# A nanobody against a Bacteroidales anti-sigma factor antagonist

The surface this nanobody covered was a largely hydrophobic patch of helices and adjoining loops, with polar side chains and exposed backbone around it. It belonged to an anti-sigma factor antagonist from a Bacteroidales bacterium, possibly one domain of the full protein.

Target sequence: MISINKRDRIDIISINSDRIDALTAENLKNEIARVLNKTHPMVILNLEGVYYIDSTGFGCLLTAYKTARDNYGVLKFACSETKVSESFHILNLNTVFEIFENLEDCIRSFSI

Starting nanobody: EVQLVESGGGLVQAGGSLRLSCVASGITSGLFVMAWYRQPPGNERDWVATILGDFTQYADSVKGRFTVSRDNAKNTLYLQMNSLEPEDTATYYCWDFDENIWGQGTLVTVSS

The two are predicted to dock like this:
């Protein structure tokens, strides 16, 4: 379901599906949770190639966000797909999540 | 067919309270992610609040005064508005994320 690349201390999670919805959300939630299950996780969820997220999918992202905070870590989002980016803005989740237009900008944000 | 119907609007004096309801019918995906917007007379539609499961977020202008909640048994989203100000005068709309639909709106007028 996911691919993980490490850049310095950052785990970069890529999604091997073009959708995050009721069919994929439970498995994805569990896989992301394993990455976040450590002290001070530094994680990027790279949503490149994800074209659709329904309400269940956003619930998965919220669960991941809360898990990172509970472990005193950081979860940031890279979102380059227009439709999904618009959904974050319509829901005003851009004021809650740290969302970047591309992976490179998201990676650089950890160096500040 | 999916339909959202807002109600509870009316005329109220500054400092007063109103509770808006948004009743959903025909929804098969549930009411997991929803939002309230408002459109002041002659202005663009502004975001007021989002509910995503148990997560809630509010515009700065309404924080501490407005509370969004949901009753799944009644398929109803609520907006409790307290300490109303003349600047809260607007048509209030509910919006469902999964169906990407709006209600017809309910007018709230706050007199000074």
């Amino acid at each position: 379901m996911i691919s993980i690349n490490k850049r310095d201390r950052i785990d970069i999670i890529s999604i091997n599906s073009d959708r995050i919805d009721a069919l994929t959300a439970e498995n994805l939630k569990n896989e992301i949770a394993r990455v976040l299950n450590k002290t001070h996780p530094m994680v990027i969820l790279n949503l490149e190639g994800v074209y659709y997220i329904d309400s269940t999918g956003f619930g998965c992202l919220l669960t991941a966000y809360k898990t990172a905070r509970d472990n005193y870590g950081v979860l940031k989002f890279a979102c380059s797909e227009t439709k999904v980016s618009e959904s974050f803005h319509i829901l005003n989740l851009n004021t809650v999540f740290e969302i970047f237009e591309n992976l490179e900008d998201c990676i650089r944000s950890f160096s500040i | 067919e999916v339909q959202l119907v807002e109600s509870g609007g009316g005329l109220v004096q500054a400092g007063g309270s109103l509770r808006l309801s948004c009743v959903a019918s025909g929804i098969t995906s549930g009411l997991f992610v929803m939002a309230w917007y408002r459109q002041p007379p002659g202005n663009e539609r502004d975001w007021v609040a989002t509910i995503l499961g148990d997560f809630t977020q509010y515009a700065d202008s309404v924080k501490g005064r407005f509370t969004v909640s949901r009753d799944n048994a009644k398929n109803t989203l609520y907006l409790q508005m307290n300490s109303l100000e003349p600047e809260d005068t607007a048509t209030y709309y509910c919006w469902d994320f999964d169906e990407n639909i709006w209600g017809q709106g309910t007018l709230v007028t706050v007199s000074s």

Every structure and binding effect described here was computed, and none was measured. Residues are numbered sequentially along each chain, without an antibody numbering scheme. Each trial was built on, and compared with, the best design up to that point, called the working design.

## Trial 1: Leu52→Gly

Leu52→Gly in CDR2 was expected to leave affinity about the same and was not kept. The leucine had rested against target Phe58, Leu62 and Leu93, whereas glycine only grazed Gly59 and Leu62. The pose shifted: binder Gln57 lost its hydrogen bond to target Thr95, but binder Leu31 reached target Thr56 and Gly59, and the binder's Val33 backbone bonded to target Ser55. These gains may have offset the losses.

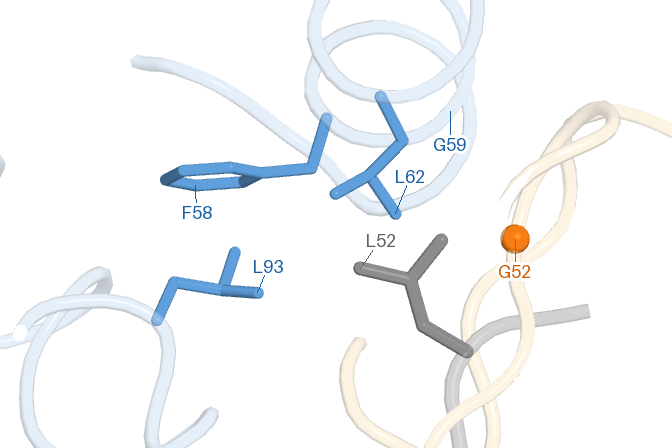
Leu52→Gly beside target Phe58, Gly59, Leu62 and Leu93, with the old side chain gray, the new one orange and target residues blue. Here and below, any dashes link polar atoms that lie close in one sampled model; the text goes by what most predictions agree on, which may be fewer bonds.

## Trial 2: Asp98→Leu

Asp98→Leu in CDR3 was far inferior by the score and was dropped. Aspartate had hydrogen-bonded to both the backbone and side chain of target Ser55. Leucine's side chain can make neither bond, and the variant could not be placed reliably on the target, suggesting that this polar anchor mattered.

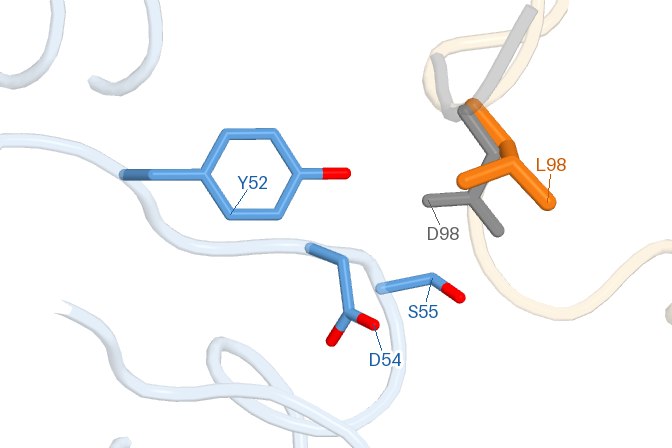
Asp98→Leu near target Tyr52, Asp54 and Ser55.

## Trial 3: Thr50→Tyr

Thr50→Tyr in CDR2 was expected to reduce affinity, so threonine stayed. Its small side chain had hydrogen-bonded to the backbone of target Leu91. Tyrosine yielded no dependable binding pose, perhaps because its hydroxyl sits too far out to serve the same purpose.

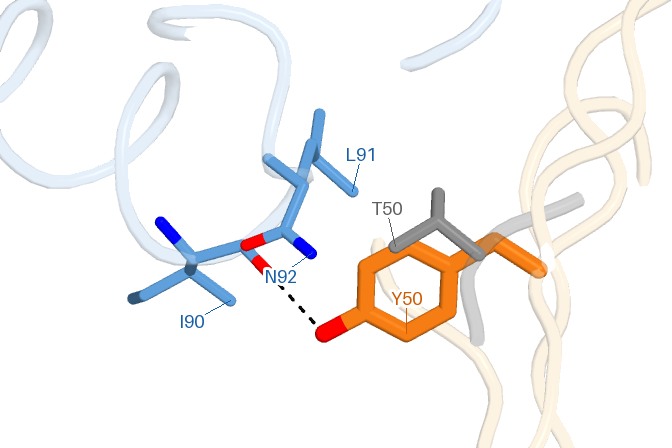
Thr50→Tyr beside target Ile90, Leu91 and Asn92.

## Trial 4: Phe32→Leu/Phe97→Tyr

Phe32→Leu/Phe97→Tyr was superior by the score and became the working design. In CDR1, Leu32 still touched target Ser55 but lost phenylalanine's contact with Gly59. In CDR3, Tyr97 kept the ring against target Asp54, Ser55, Phe58, Ser87 and Leu91, while adding hydrogen bonds to Ser87 and the Ile53 backbone. A hydroxyl plausibly suited this partly polar site, although the trial could not separate the two mutations.

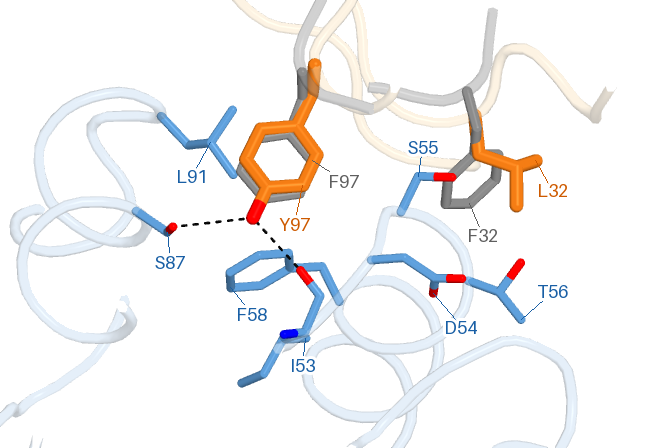
Phe32→Leu/Phe97→Tyr with target Ile53, Asp54, Ser55, Phe58, Ser87 and Leu91.

## Trial 5: Phe55→Met

Expected to enhance affinity, Phe55→Met in CDR2 was carried forward. In the working design, phenylalanine had touched only target Leu62, while methionine reached Val96 as well. Binder Asp54 also gained a salt bridge to target Lys66, though binder Tyr97 lost contact with target Ser55. The flexible side chain may have let CDR2 settle more favorably.

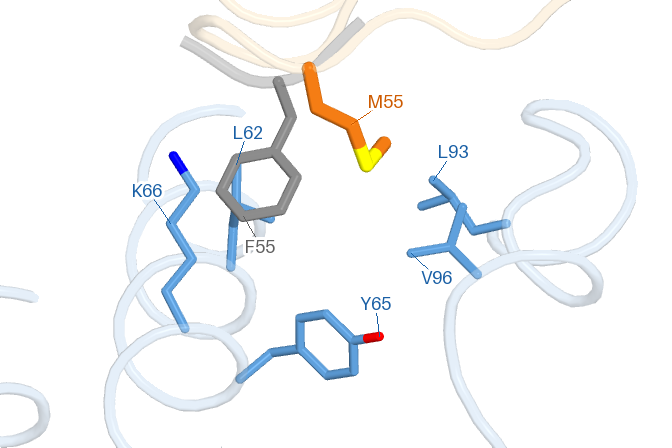
Phe55→Met near target Leu62, Lys66, Leu93 and Val96.

## Trial 6: Asp54→Val/Met55→Tyr

The CDR2 pair Asp54→Val/Met55→Tyr was expected to reduce affinity sharply and was discarded. Valine gave up the salt bridge to target Lys66 and found no lasting contact. Tyrosine, like the earlier phenylalanine, touched target Leu62 but missed Val96. Either loss could have contributed.

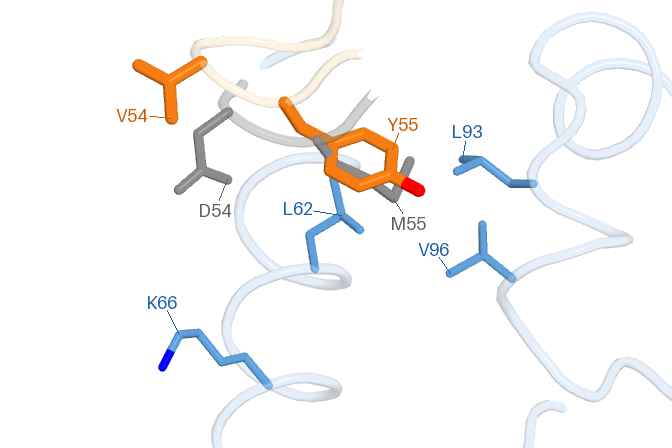
Asp54→Val/Met55→Tyr near target Leu62, Lys66, Leu93 and Val96.

## Trial 7: Gly53→Leu

Gly53→Leu in CDR2 proved superior by the score and joined the working design. Glycine had made no persistent contact, whereas leucine lay against target Gly59. A glycine in a helix leaves room at the surface, which the new side chain probably helped to fill.

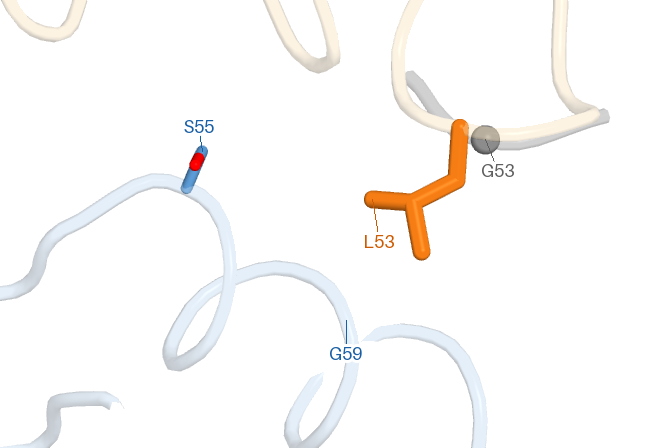
Gly53→Leu beside target Ser55 and Gly59.

## Trial 8: Gln57→Arg

With Gln57→Arg in CDR2, affinity was expected to fall, and glutamine was retained. Both residues leaned on target Val96, so the contacts did not explain the difference. Arginine did bring a positive charge with no evident partner.

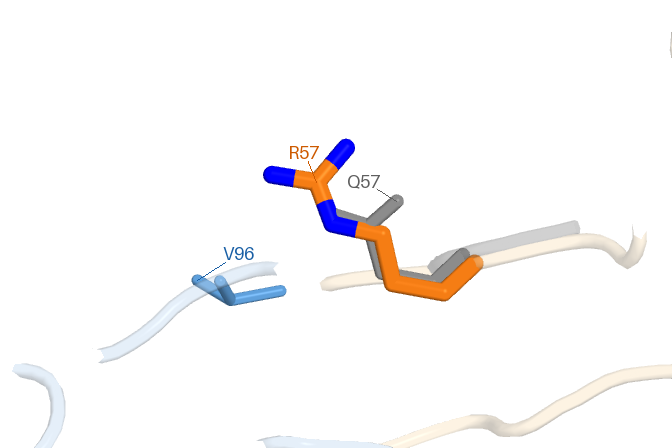
Gln57→Arg next to target Val96.

## Trial 9: Gln57→Asn/Tyr97→Phe

Gln57→Asn/Tyr97→Phe came out inferior by the score and was set aside. Binder Asn57 kept the contact with target Val96 and added a hydrogen bond to Thr95. Binder Phe97 preserved the ring's packing and regained target Ser55, but lost the bonds to Ser87 and the Ile53 backbone. This fitted a useful role for the tyrosine hydroxyl, without isolating it.

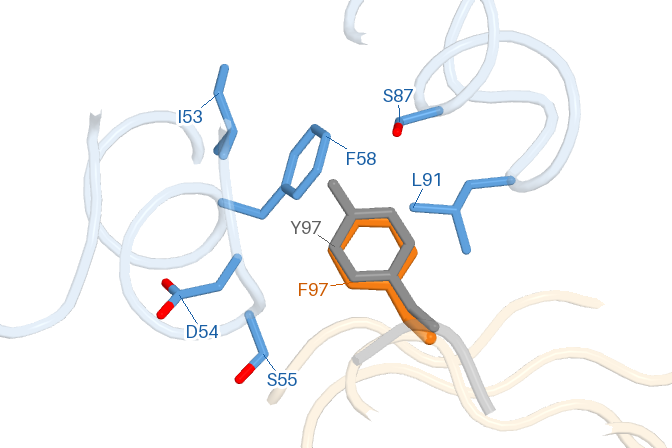
Tyr97→Phe among target Ile53, Asp54, Ser55, Phe58, Ser87 and Leu91.

## Trial 10: Leu31→Asn

Leu31→Asn in CDR1 was expected to reduce affinity and was not adopted. Neither residue held a consistent contact with the target. Elsewhere, binder Leu32, Gln57 and Tyr97 picked up target Thr56, Thr95 and Ser55, respectively, while binder Thr50 and Tyr97 stopped packing against target Leu91 and Ile53. These mixed changes offered no clear explanation.

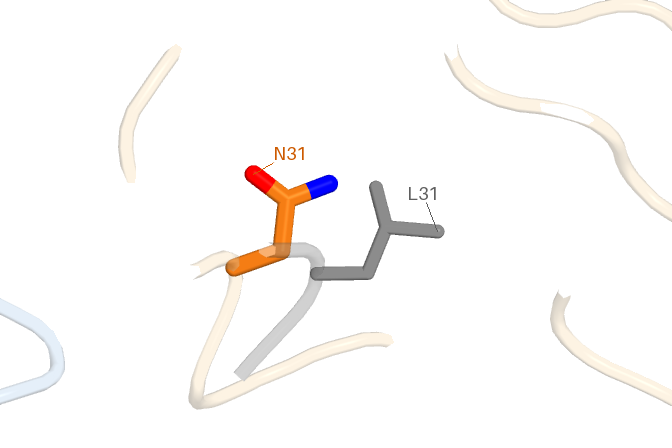
Leu31→Asn, with no target residue close enough to be drawn.

## Trial 11: Trp95→Lys/Asp98→Tyr

By the score, Trp95→Lys/Asp98→Tyr in CDR3 was far inferior, and the working design stood. Tryptophan had covered target Ile90 and Leu91, and aspartate had anchored target Ser55. The variant had no trustworthy pose. Putting a charge by a hydrophobic patch and replacing a compact hydrogen-bond acceptor with a bulky ring could each have been responsible.

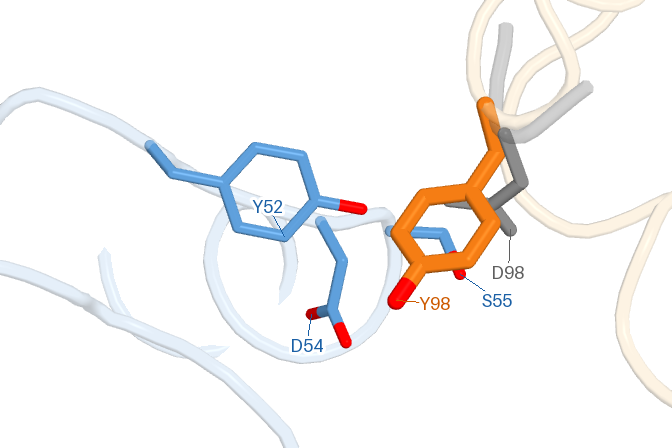
Asp98→Tyr, laid onto the earlier design's pose, near target Tyr52, Asp54 and Ser55.

## Trial 12: Leu32→Lys

Leu32→Lys in CDR1 was inferior by the score, so leucine remained. Lysine touched target Ser55 just as leucine had, and hydrogen bonds even appeared from the binder's Val33 backbone to target Ser55 and from binder Gln57 to target Thr95. The contacts did not account for the result, though an unpaired charge may have been costly here.

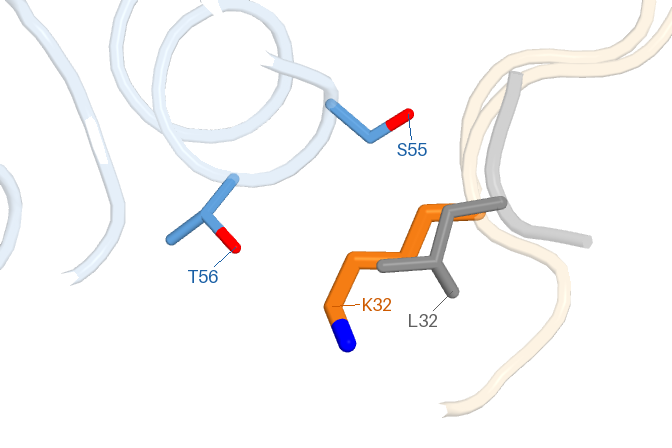
Leu32→Lys beside target Ser55 and Thr56.

## Trial 13: Leu52→Phe/Asp54→Ser

A large reduction in affinity was expected from Leu52→Phe/Asp54→Ser in CDR2, which was rejected. Binder Phe52 kept target Phe58 and Leu93 and reached target Phe97, but gave up Leu62, which binder Leu53 now touched. Binder Ser54 only brushed target Leu62 and Lys66. The missing salt bridge was a plausible cause, although the larger ring might also have contributed.

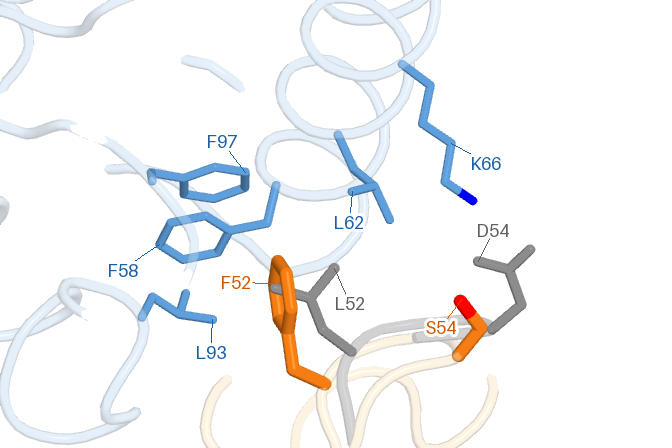
Leu52→Phe/Asp54→Ser with target Phe58, Leu62, Lys66, Leu93 and Phe97.

## Trial 14: Leu52→Ser/Leu53→Pro

Leu52→Ser/Leu53→Pro in CDR2 was far inferior by the score and went no further. The leucines had covered target Phe58, Gly59, Leu62 and Leu93, and without them no convincing pose emerged. Since glycine had been tolerated at binder position 52, lost bulk there seemed an incomplete explanation. Proline may have distorted the loop, or serine may have suited the hydrophobic site poorly.

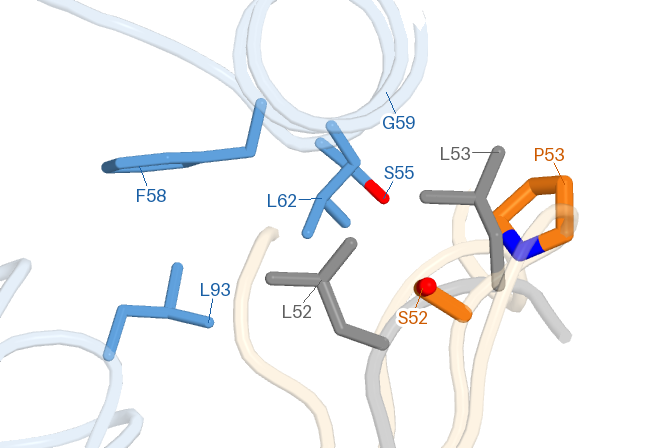
Leu52→Ser/Leu53→Pro near target Ser55, Phe58, Gly59, Leu62 and Leu93.

## Trial 15: Leu52→Met/Leu53→His

Leu52→Met/Leu53→His in CDR2 was expected to enhance affinity and became the working design. Methionine kept target Phe58, Leu62 and Leu93 and extended to target Phe97. Histidine stayed against target Gly59 and added hydrogen bonds to the backbone of Ser55 and Gly59. Binder Val33, Tyr37 and Trp47 also gained packing against target Phe58, Ile90 and Thr95, respectively. The pair seemed to give a closer fit, though neither mutation was tested alone.

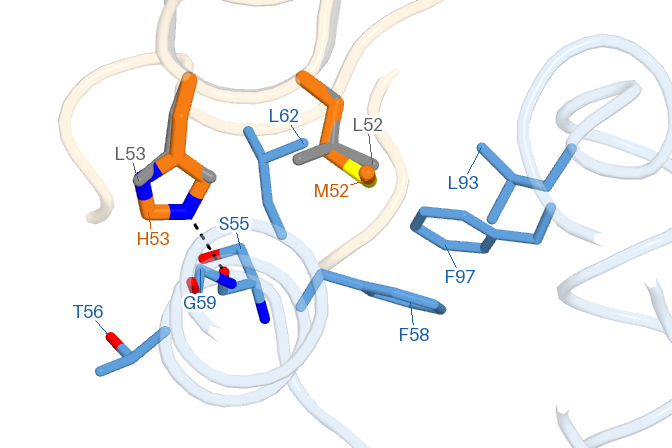
Leu52→Met/Leu53→His with target Ser55, Phe58, Gly59, Leu62, Leu93 and Phe97.

## Trial 16: Asp54→Ile

Asp54→Ile in CDR2 was expected to reduce affinity greatly, and aspartate was kept. Isoleucine made no stable contact in place of the salt bridge to target Lys66, and binder Trp47 lost target Thr95. This single mutation isolated the position and suggested that losing the carboxylate had also hurt the valine and serine variants.

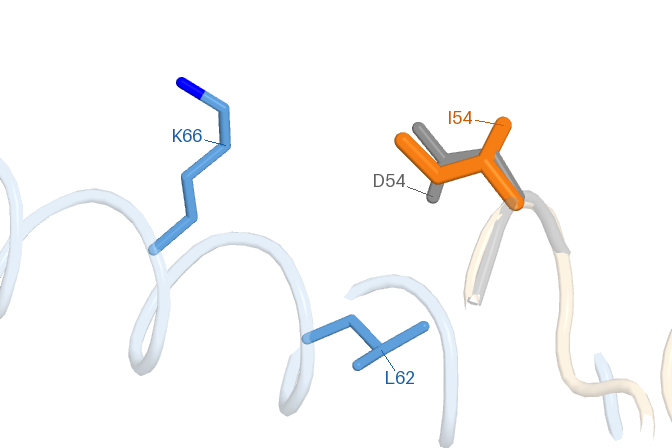
Asp54→Ile near target Leu62 and Lys66.

## Trial 17: Leu32→Glu/Thr50→Ser

Leu32→Glu/Thr50→Ser ranked far inferior by the score and was not retained. In CDR1, glutamate scarcely reached target Ser55, where leucine had packed. In CDR2, serine only skimmed target Leu91, losing threonine's packing and its bond to that residue's backbone. The recent packing gains of binder Val33, Tyr37 and Trp47 also vanished. The new charge, the missing methyl group or both may have loosened the interface.

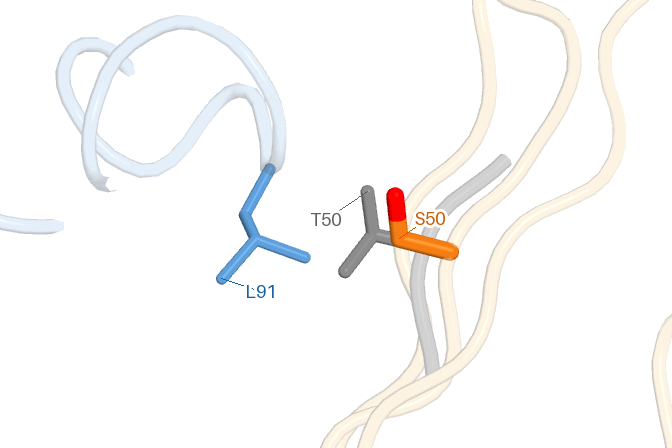
Thr50→Ser beside target Leu91.

## The final design

The best design came from trial 15 and carried Phe32→Leu/Leu52→Met/Gly53→His/Phe55→Met/Phe97→Tyr relative to the start. It was far superior to the starting nanobody by the score, and its interface was predicted with confidence.

Final nanobody: EVQLVESGGGLVQAGGSLRLSCVASGITSGLLVMAWYRQPPGNERDWVATIMHDMTQYADSVKGRFTVSRDNAKNTLYLQMNSLEPEDTATYYCWDYDENIWGQGTLVTVSS

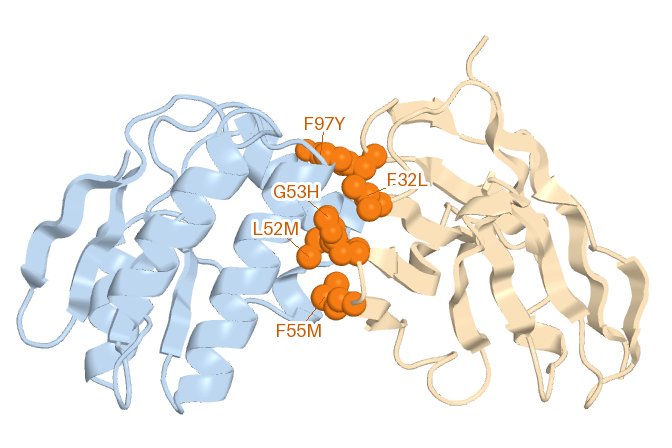
The whole final complex, with the target pale blue, the binder pale orange and side chains that differ from the start as orange spheres.

## What this target wants from a binder

The predictions favored flexible hydrophobic side chains over target Phe58, Leu62, Leu93, Val96 and Phe97, supplied by binder Met52 and Met55, although position 52 tolerated glycine with a shifted pose. Binder Trp95 covered target Ile90 and Leu91, supported by Val33 and the framework residues Tyr37 and Trp47.

Around that core, the models favored well-placed polar groups: binder Asp54 for target Lys66, Asp98 for target Ser55, and the compact Thr50 for the target's Leu91 backbone. Rings able to hydrogen-bond also appeared to fit, with binder His53 over target Gly59 and binder Tyr97 between target Ile53 and Ser87, though both arrived alongside other mutations.

The predictions argued against replacing either aspartate or Thr50, adding charge at binder position 32 or arginine at 57, and swapping binder Leu31 for asparagine. Lysine at binder position 95 and proline at 53 were suspect, but were tried only in pairs. Extra hydrogen bonds alone were a poor guide, since several designs that gained one were still expected to bind more weakly.